# Designing a minibinder against a C-type lectin domain-containing protein

The target is a C-type lectin domain-containing protein from Sander lucioperca.

Target sequence: MLFTYTILSCFTSFCKLPLDSLFLSALLPLSLGFSRKYQYVNLLKTWKEAQSYCRENFADMATIETVEDGASVRKILLQSTYTWTWIGLYLDLRGWKWSDQSKASFRMWMSGEPNGGAGEPCAVGSVNGWNDVRCIDKRPFICSG

Starting binder sequence: QEMMEELEDMMEIAEVMLEFLQNMQQDFMQKMYKNMQARRKNPPPNGPGPPPPGGFDEEAFELMEEERQFKEMKQQFESYMKRLEAAEKKLLQ

Here is the predicted structure of the unmutated complex.
């Protein structure tokens, strides 16, 4: 009651939304199946090397499909590093794609990004959002399992 | 108890999600205001009214996509808050 009340007060004050939508059905079982699990890996690898590592040791590089996923990754970055960290997003001829072929269109680019075009076809994350950079730089990375 | 720790973790995630939504809403509103100001300076040639069909407005398309993304993220947050409420109810049993 106390924790939910605090969050609802912030939500009402900011979003000016009717709260009745927050009381609709708690019967949907969302707790077990769809939370992504992320692992920060403090090894310096190029984007391609990081992808190979993640595919060998986990499922793939981090895919961020929802704002919940983005919040989970930000929490890991706050606890782990202040440096740019590889995520599974890369640019090909058809646009920005996830390493695991997810069709998710969720993006958390920093203001003014991406700005490097074809010269910067890989993405990094930070606590402040995403940036496009050269894929050959060696950086820590996040895997998704 | 173990459910209390899970609820606290969920609350931390909810706070980060709300911060993302607040930043996006502010940025979107600023871009909408600037677009409205620009259109007042360069009105359509026929005076006030809908723009001619067939013209591509890259700035308007980007604003529509940002609005769509904001609405999607807002729905994700609302769904997450329902999960948080359910977790709180279980703790209070």
């Amino acid at each position: 009651m106390l924790f939910t009340y605090t969050i609802l007060s912030c939500f009402t004050s900011f979003c000016k939304l009717p709260l009745d939508s927050l009381f609709l059905s708690a019967l949907l079982p969302l707790s077990l199946g769809f939370s992504r699990k992320y692992q920060y890996v403090n090894l310096l690898k190029t984007w391609k090397e990081a992808q190979s590592y993640c595919r060998e040791n986990f499922a793939d590089m981090a895919t961020i499909e929802t704002v919940e996923d983005g919040a989970s990754v930000r929490k890991i970055l706050l606890q782990s590093t202040y440096t740019w960290t590889w995520i599974g997003l890369y640019l090909d001829l058809r646009g920005w794609k996830w390493s695991d072929q997810s069709k998710a269109s969720f993006r958390m680019w920093m203001s003014g990004e991406p700005n490097g075009g074809a010269g910067e076809p890989c993405a990094v994350g930070s606590v402040n959002g995403w940036n496009d950079v050269r894929c050959i730089d060696k950086r820590p990375f996040i895997c998704s399992g | 108890q173990e459910m209390m720790e899970e609820l606290e973790d969920m609350m931390e995630i909810a706070e980060v999600m709300l911060e993302f939504l607040q930043n996006m809403q502010q940025d979107f509103m600023q871009k909408m205001y600037k677009n409205m100001q620009a259109r007042r300076k360069n009105p359509p040639p026929n005076g006030p009214g809908p723009p001619p069909p067939g013209g591509f407005d890259e700035e308007a398309f980007e604003l529509m996509e940002e609005e769509r993304q904001f609405k999607e993220m807002k729905q994700q947050f609302e769904s997450y808050m329902k999960r948080l409420e359910a977790a709180e109810k279980k703790l209070l049993q």

Every structure and binding effect here comes from prediction, with nothing measured.

## Glu12Lys

What does reversing a charge in the binder's first helix do? The variant is predicted to bind more weakly than the starting design, which remains the reference. Neither has a reliably placed complex, so contacts cannot explain the difference.

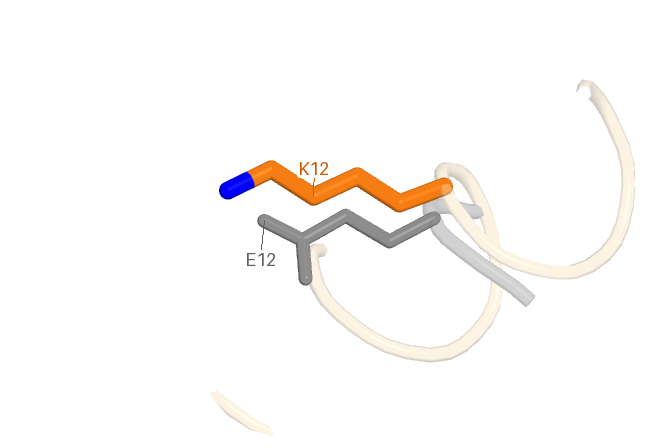
Glu12Lys, with no target residue close enough to draw; close-ups show the old side chain in gray, the new in orange and target residues in blue. Only one of the repeated predictions is pictured each time, with dashes for its possible hydrogen bonds; the discussion ignores those that don't recur across predictions.

## Phe28Ile

Does it matter if a ring in the first helix becomes a branched aliphatic side chain? The modelled interaction gets stronger, and this variant becomes the reference. The binder now settles into a definite position, yet Ile28 makes no lasting contact with the target, so the benefit may be indirect.

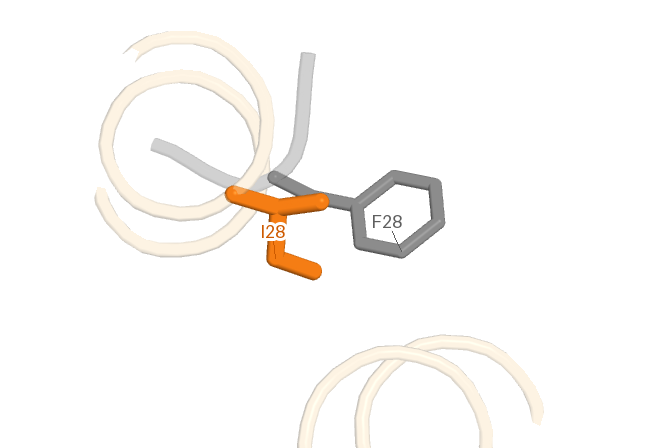
Phe28Ile, with no target residue within drawing range.

## Glu15Lys

How does the binder take a charge reversal at position 15? It is predicted to bind much more weakly. Glu15 has no stable target contact, yet with lysine the docking becomes uncertain. The contacts offer no explanation.

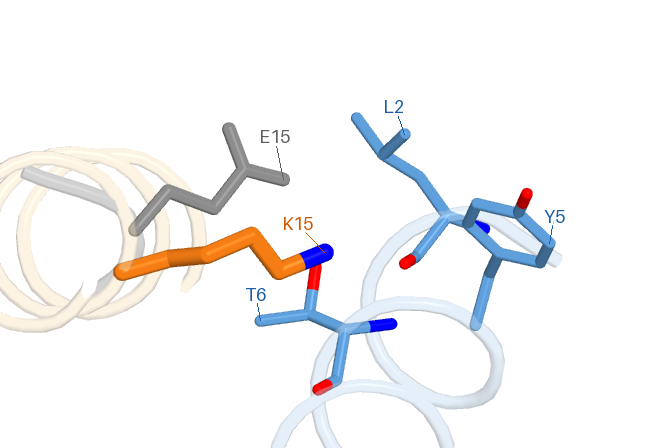
Glu15Lys laid onto the reference pose, with target Leu2, Tyr5 and Thr6.

## Gln76Ser

Can a small polar residue replace this glutamine in the second helix? The modelled interaction gets far weaker. Gln76 lies against target Thr66 and Val67 and hydrogen-bonds to the Val67 backbone. Serine is probably too short to do the same, and no dependable arrangement emerges.

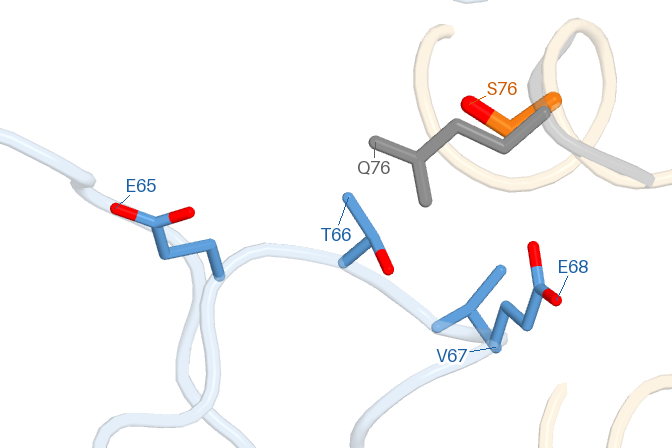
Gln76Ser laid onto the reference pose, with target Glu65, Thr66, Val67 and Glu68.

## Gln76Glu

What if the length stays and the amide becomes an acid? Predicted binding is again much weaker, with the binder's placement unresolved. Unlike glutamine, charged glutamate cannot donate a hydrogen bond, so the link to the backbone of target Val67 plausibly needs both reach and the amide.

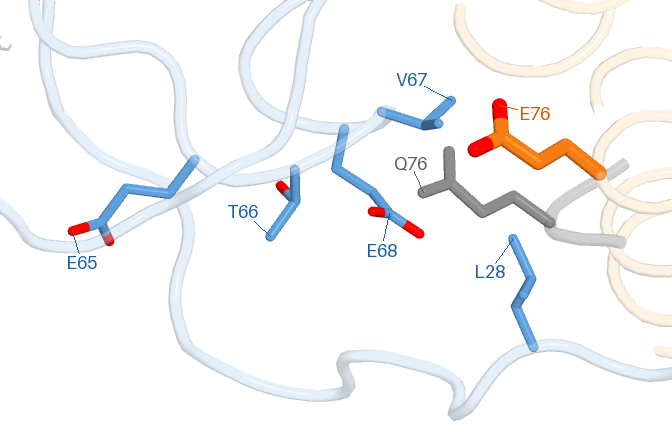
Gln76Glu, with target Leu28, Glu65, Thr66, Val67 and Glu68.

## Met73Leu

Are two hydrophobic residues interchangeable here in the second helix? The leucine variant is predicted to bind far more weakly. Met73 rests on target Val67 and Phe106, whereas Leu73 yields no trustworthy complex. A flexible, unbranched chain may fit where a shorter, forked one cannot.

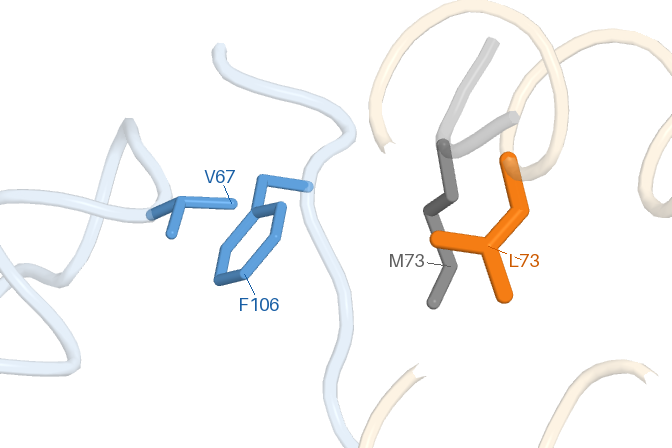
Met73Leu, with target Val67 and Phe106.

## Glu88Lys

What about reversing a charge near the end of the second helix? The modelled interaction weakens sharply. Glu88 leans on target Phe3, and with lysine the binding mode is unclear. An acid may suit the target's nearby amino terminus better than a base.

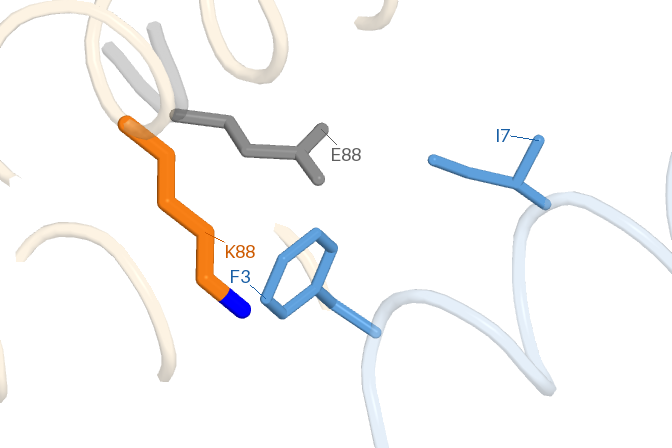
Glu88Lys laid onto the reference pose, with target Phe3 and Ile7.

## Asp27Asn

Does neutralizing this first-helix acid make a difference? Predicted binding is essentially unchanged, and the reference stays. Neither residue holds on to the target. Elsewhere, binder Gln69 shifts its hydrogen bond from the backbone of target Arg107 to that of Ser105.

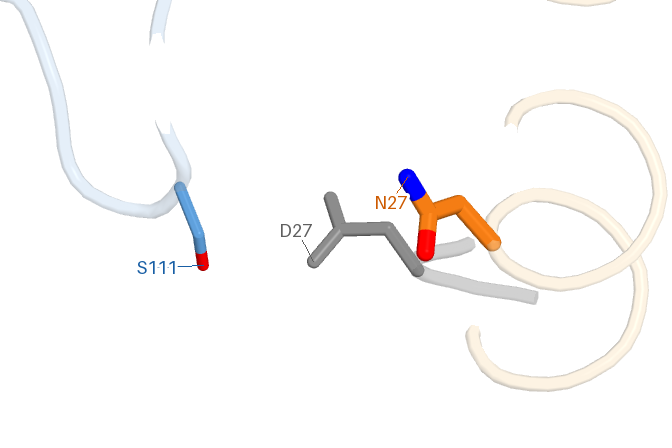
Asp27Asn, with target Ser111.

## Glu12Gln + Gln69Asp

What happens when the first helix loses an acid and the second gains one? The variant is predicted to bind much more weakly. In the reference, Glu12 forms a salt bridge with target Lys75, and Gln69 hydrogen-bonds to the backbone of target Arg107. Glutamine lacks the charge for one job and aspartate may lack the reach for the other. The complex becomes uncertain, and either mutation could be responsible.

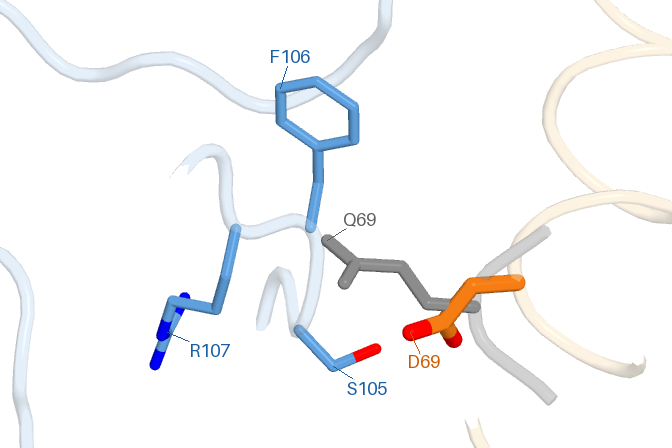
Gln69Asp, with target Ser105, Phe106 and Arg107.

## Asp9His

Can histidine stand in for aspartate early in the first helix? The modelled interaction gets weaker. Asp9 also forms a salt bridge with target Lys75. Mostly neutral histidine cannot supply that charge, which may be why the binder finds no secure position.

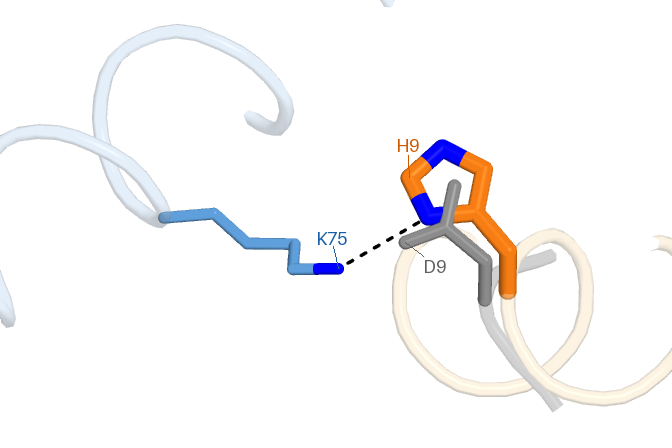
Asp9His, with target Lys75.

## Phe20Leu + Lys82Met

How does a smaller hydrophobe in the first helix combine with a lost charge in the second? The pair is predicted to bind more tightly and becomes the reference. Phe20 covers target Val67, Gly70, Ala71, Arg74 and Met108, of which Leu20 keeps Val67, Ala71 and Met108. Met82 grazes target Ser25, where Lys82 had no regular partner.

Binder Ile13 also gains contact with target Ser72, and binder Lys74 with target Cys15. The helices may be seating better, though neither mutation can be credited alone.

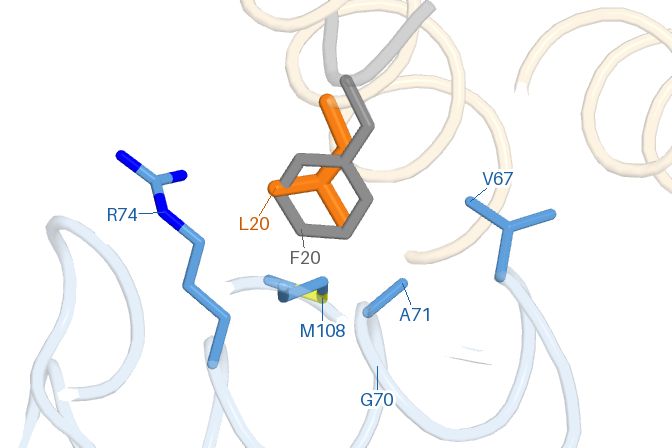
Phe20Leu, with target Val67, Gly70, Ala71, Arg74 and Met108.

## Ala60Lys + Glu78Ala

What follows from adding a lysine and trimming a glutamate in the second helix? The modelled interaction strengthens, and both mutations are carried forward. Position 60 stays clear of the target throughout. Glu78 lies against target Phe11 and Leu22, contacts that alanine gives up. Removing a charge from that greasy surface could help, but the two effects cannot be separated.

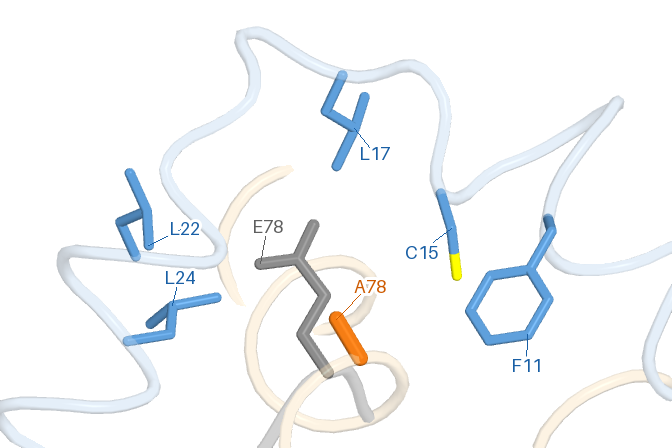
Glu78Ala, with target Phe11, Cys15, Leu17, Leu22 and Leu24.

## Met11Gln + Tyr80His

Can each helix accept a more polar residue? This variant is predicted to bind far more weakly, with no reliable docking. Met11 sits on target Phe3, and Tyr80 on target Glu68. An amide may be a poor partner for phenylalanine, and histidine offers less surface than tyrosine; either change could matter.

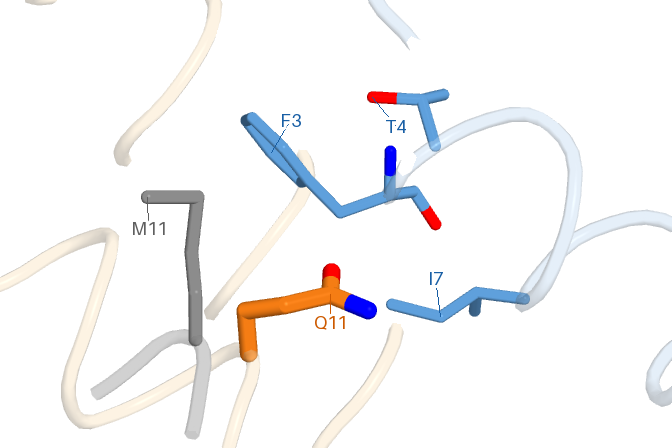
Met11Gln, with target Phe3, Thr4 and Ile7.

## Leu20Ile + Tyr80Gln

What if leucine becomes its isomer while the tyrosine loses its ring? Predicted binding falls steeply, and the binder's position is left in doubt. In this reference, Leu20 fits against target Val67, Gly70, Ala71 and Met108, which isoleucine's earlier branch may disturb. Both variants that remove Tyr80 from target Glu68 fare badly, hinting that it matters, though neither isolates it.

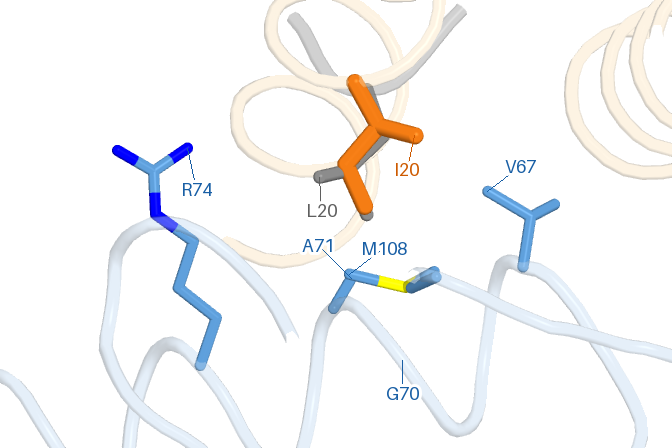
Leu20Ile laid onto the reference pose, with target Val67, Gly70, Ala71, Arg74 and Met108.

## Lys74Asn + Gln76Asp

How do two shorter side chains fare in the second helix? The modelled interaction gets weaker. Binder Lys74 rests on target Leu17, whereas Asn74 only brushes target Phe11. Asp76 keeps target Thr66 but loses both the packing and the hydrogen bond with Val67, and binder Gln25 leaves target Phe14. This fits a need for glutamine at 76, although Asn74 may contribute.

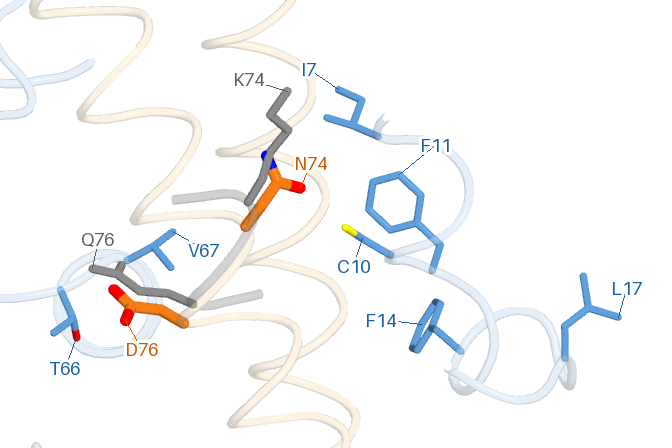
Lys74Asn + Gln76Asp, with target Ile7, Cys10, Phe11, Phe14, Leu17, Thr66 and Val67.

## Lys74Tyr

Does an aromatic ring suit this position? The variant is predicted to bind much more weakly. Tyr74 meets target Phe14 in place of Leu17, and binder Gln69 stops packing against target Phe106. Lysine's long, flexible stem may suit this hydrophobic surface better than either a rigid ring or a short amide.

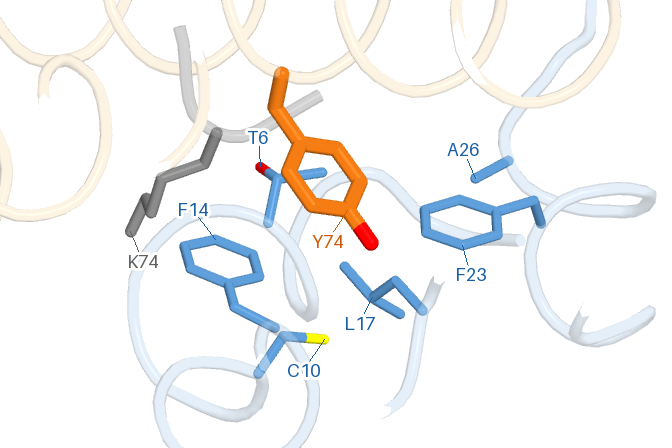
Lys74Tyr, with target Thr6, Cys10, Phe14, Leu17, Phe23 and Ala26.

## Val16Ile

What does one extra carbon do in the first helix? The binder is predicted to bind more tightly, making this variant the reference. Val16 touches target Ala71 and Arg74; Ile16 keeps both and also reaches target Lys75. It probably fills space alongside the hydrocarbon stems of those basic residues.

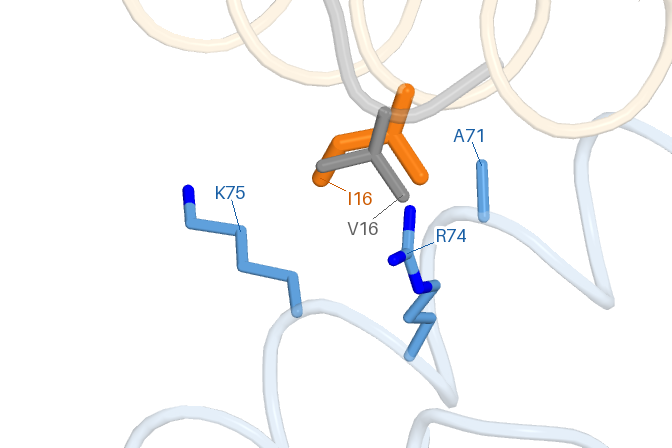
Val16Ile, with target Ala71, Arg74 and Lys75.

## Arg39Glu

Does a charge reversal far along the first helix register? The modelled interaction stays about the same, so Arg39 is retained. Neither side chain engages the target consistently, which fits the lack of effect.

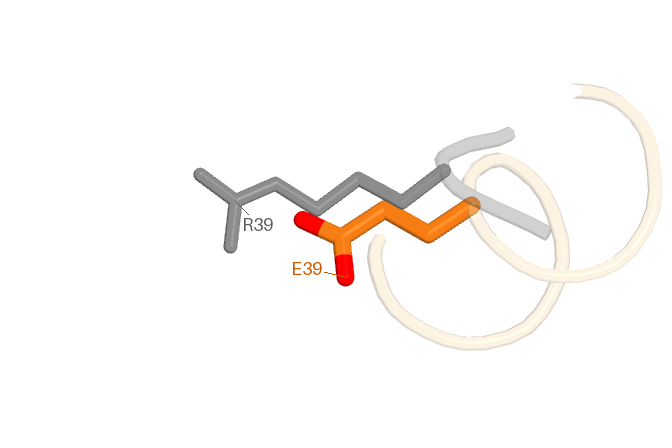
Arg39Glu, with no target residue near enough to show.

## Gln69Asn + Gln76His

Can other hydrogen-bonding residues replace these second-helix glutamines? Predicted binding is far weaker. Gln69 packs against target Phe106 and bonds to the Arg107 backbone, while Asn69 merely skims those residues and Ser105. His76 retains target Thr66 but loses Val67 and its backbone bond.

New contacts from binder Leu21, Met24 and Met73, to target Val67, Phe106 and Thr66 respectively, apparently do not compensate. Glutamine's reach and geometry may matter at either position or both.

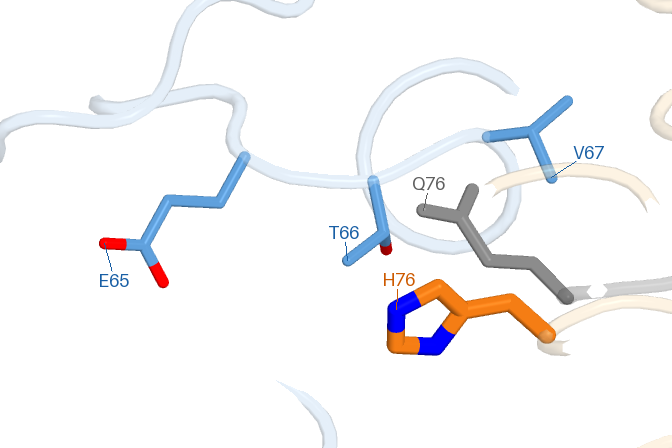
Gln76His, with target Glu65, Thr66 and Val67.

## What the target wants

The best design carries Val16Ile + Phe20Leu + Phe28Ile + Ala60Lys + Glu78Ala + Lys82Met. It is predicted to bind far more tightly than the start, with a confidently modelled interface.

Final binder sequence: QEMMEELEDMMEIAEIMLELLQNMQQDIMQKMYKNMQARRKNPPPNGPGPPPPGGFDEEKFELMEEERQFKEMKQQFASYMMRLEAAEKKLLQ

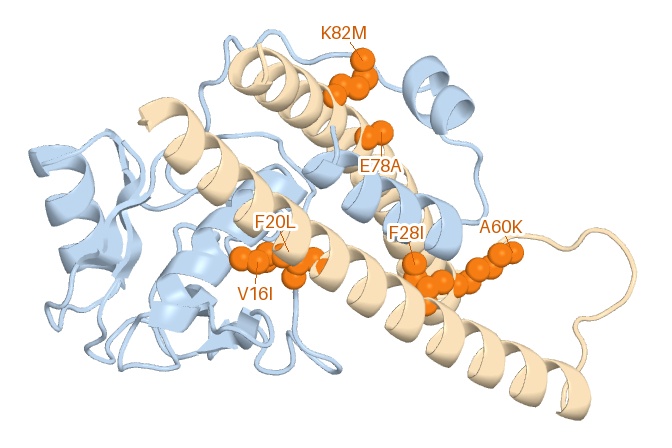
The final complex, with the target in pale blue, the binder in pale orange and side chains that differ from the start as orange spheres.

The predictions favor two binder helices that cover two regions of the target. One is the greasy amino-terminal stretch containing target Phe3, Ile7, Phe11 and Phe14. It is met by hydrophobic binder residues, including Leu7, Met11, Leu18, Leu21, Phe70, Phe77 and Met81, and by the long side chain of Lys74. Binder Glu88 adds hydrogen bonds to target Thr4 and the Met1 backbone. Most of these hydrophobes are untested by mutation.

The other region spans target Thr66 to Lys75 and the loop around Phe106. Here the models favor closely fitted aliphatic side chains: binder Ile16, Met73 and, with less direct evidence, Leu20. Around them, binder Asp9 and Glu12 pair with target Lys75, binder Glu19 with target Arg74, and binder Arg83 with target Glu68, on which binder Tyr80 also rests. Binder Gln76 and Gln69 hydrogen-bond to the target's backbone, with the firmer case for Gln76.

The predictions argue against replacing those glutamines, removing the acids facing target Lys75, or putting lysine at binder positions 15 or 88. They also disfavor leucine at 73, tyrosine at 74 and, less certainly, the loss of Tyr80. Binder positions 27 and 39 tolerate the changes tried, but Phe28Ile and Glu15Lys show that a residue with no lasting contact can still shift predicted binding.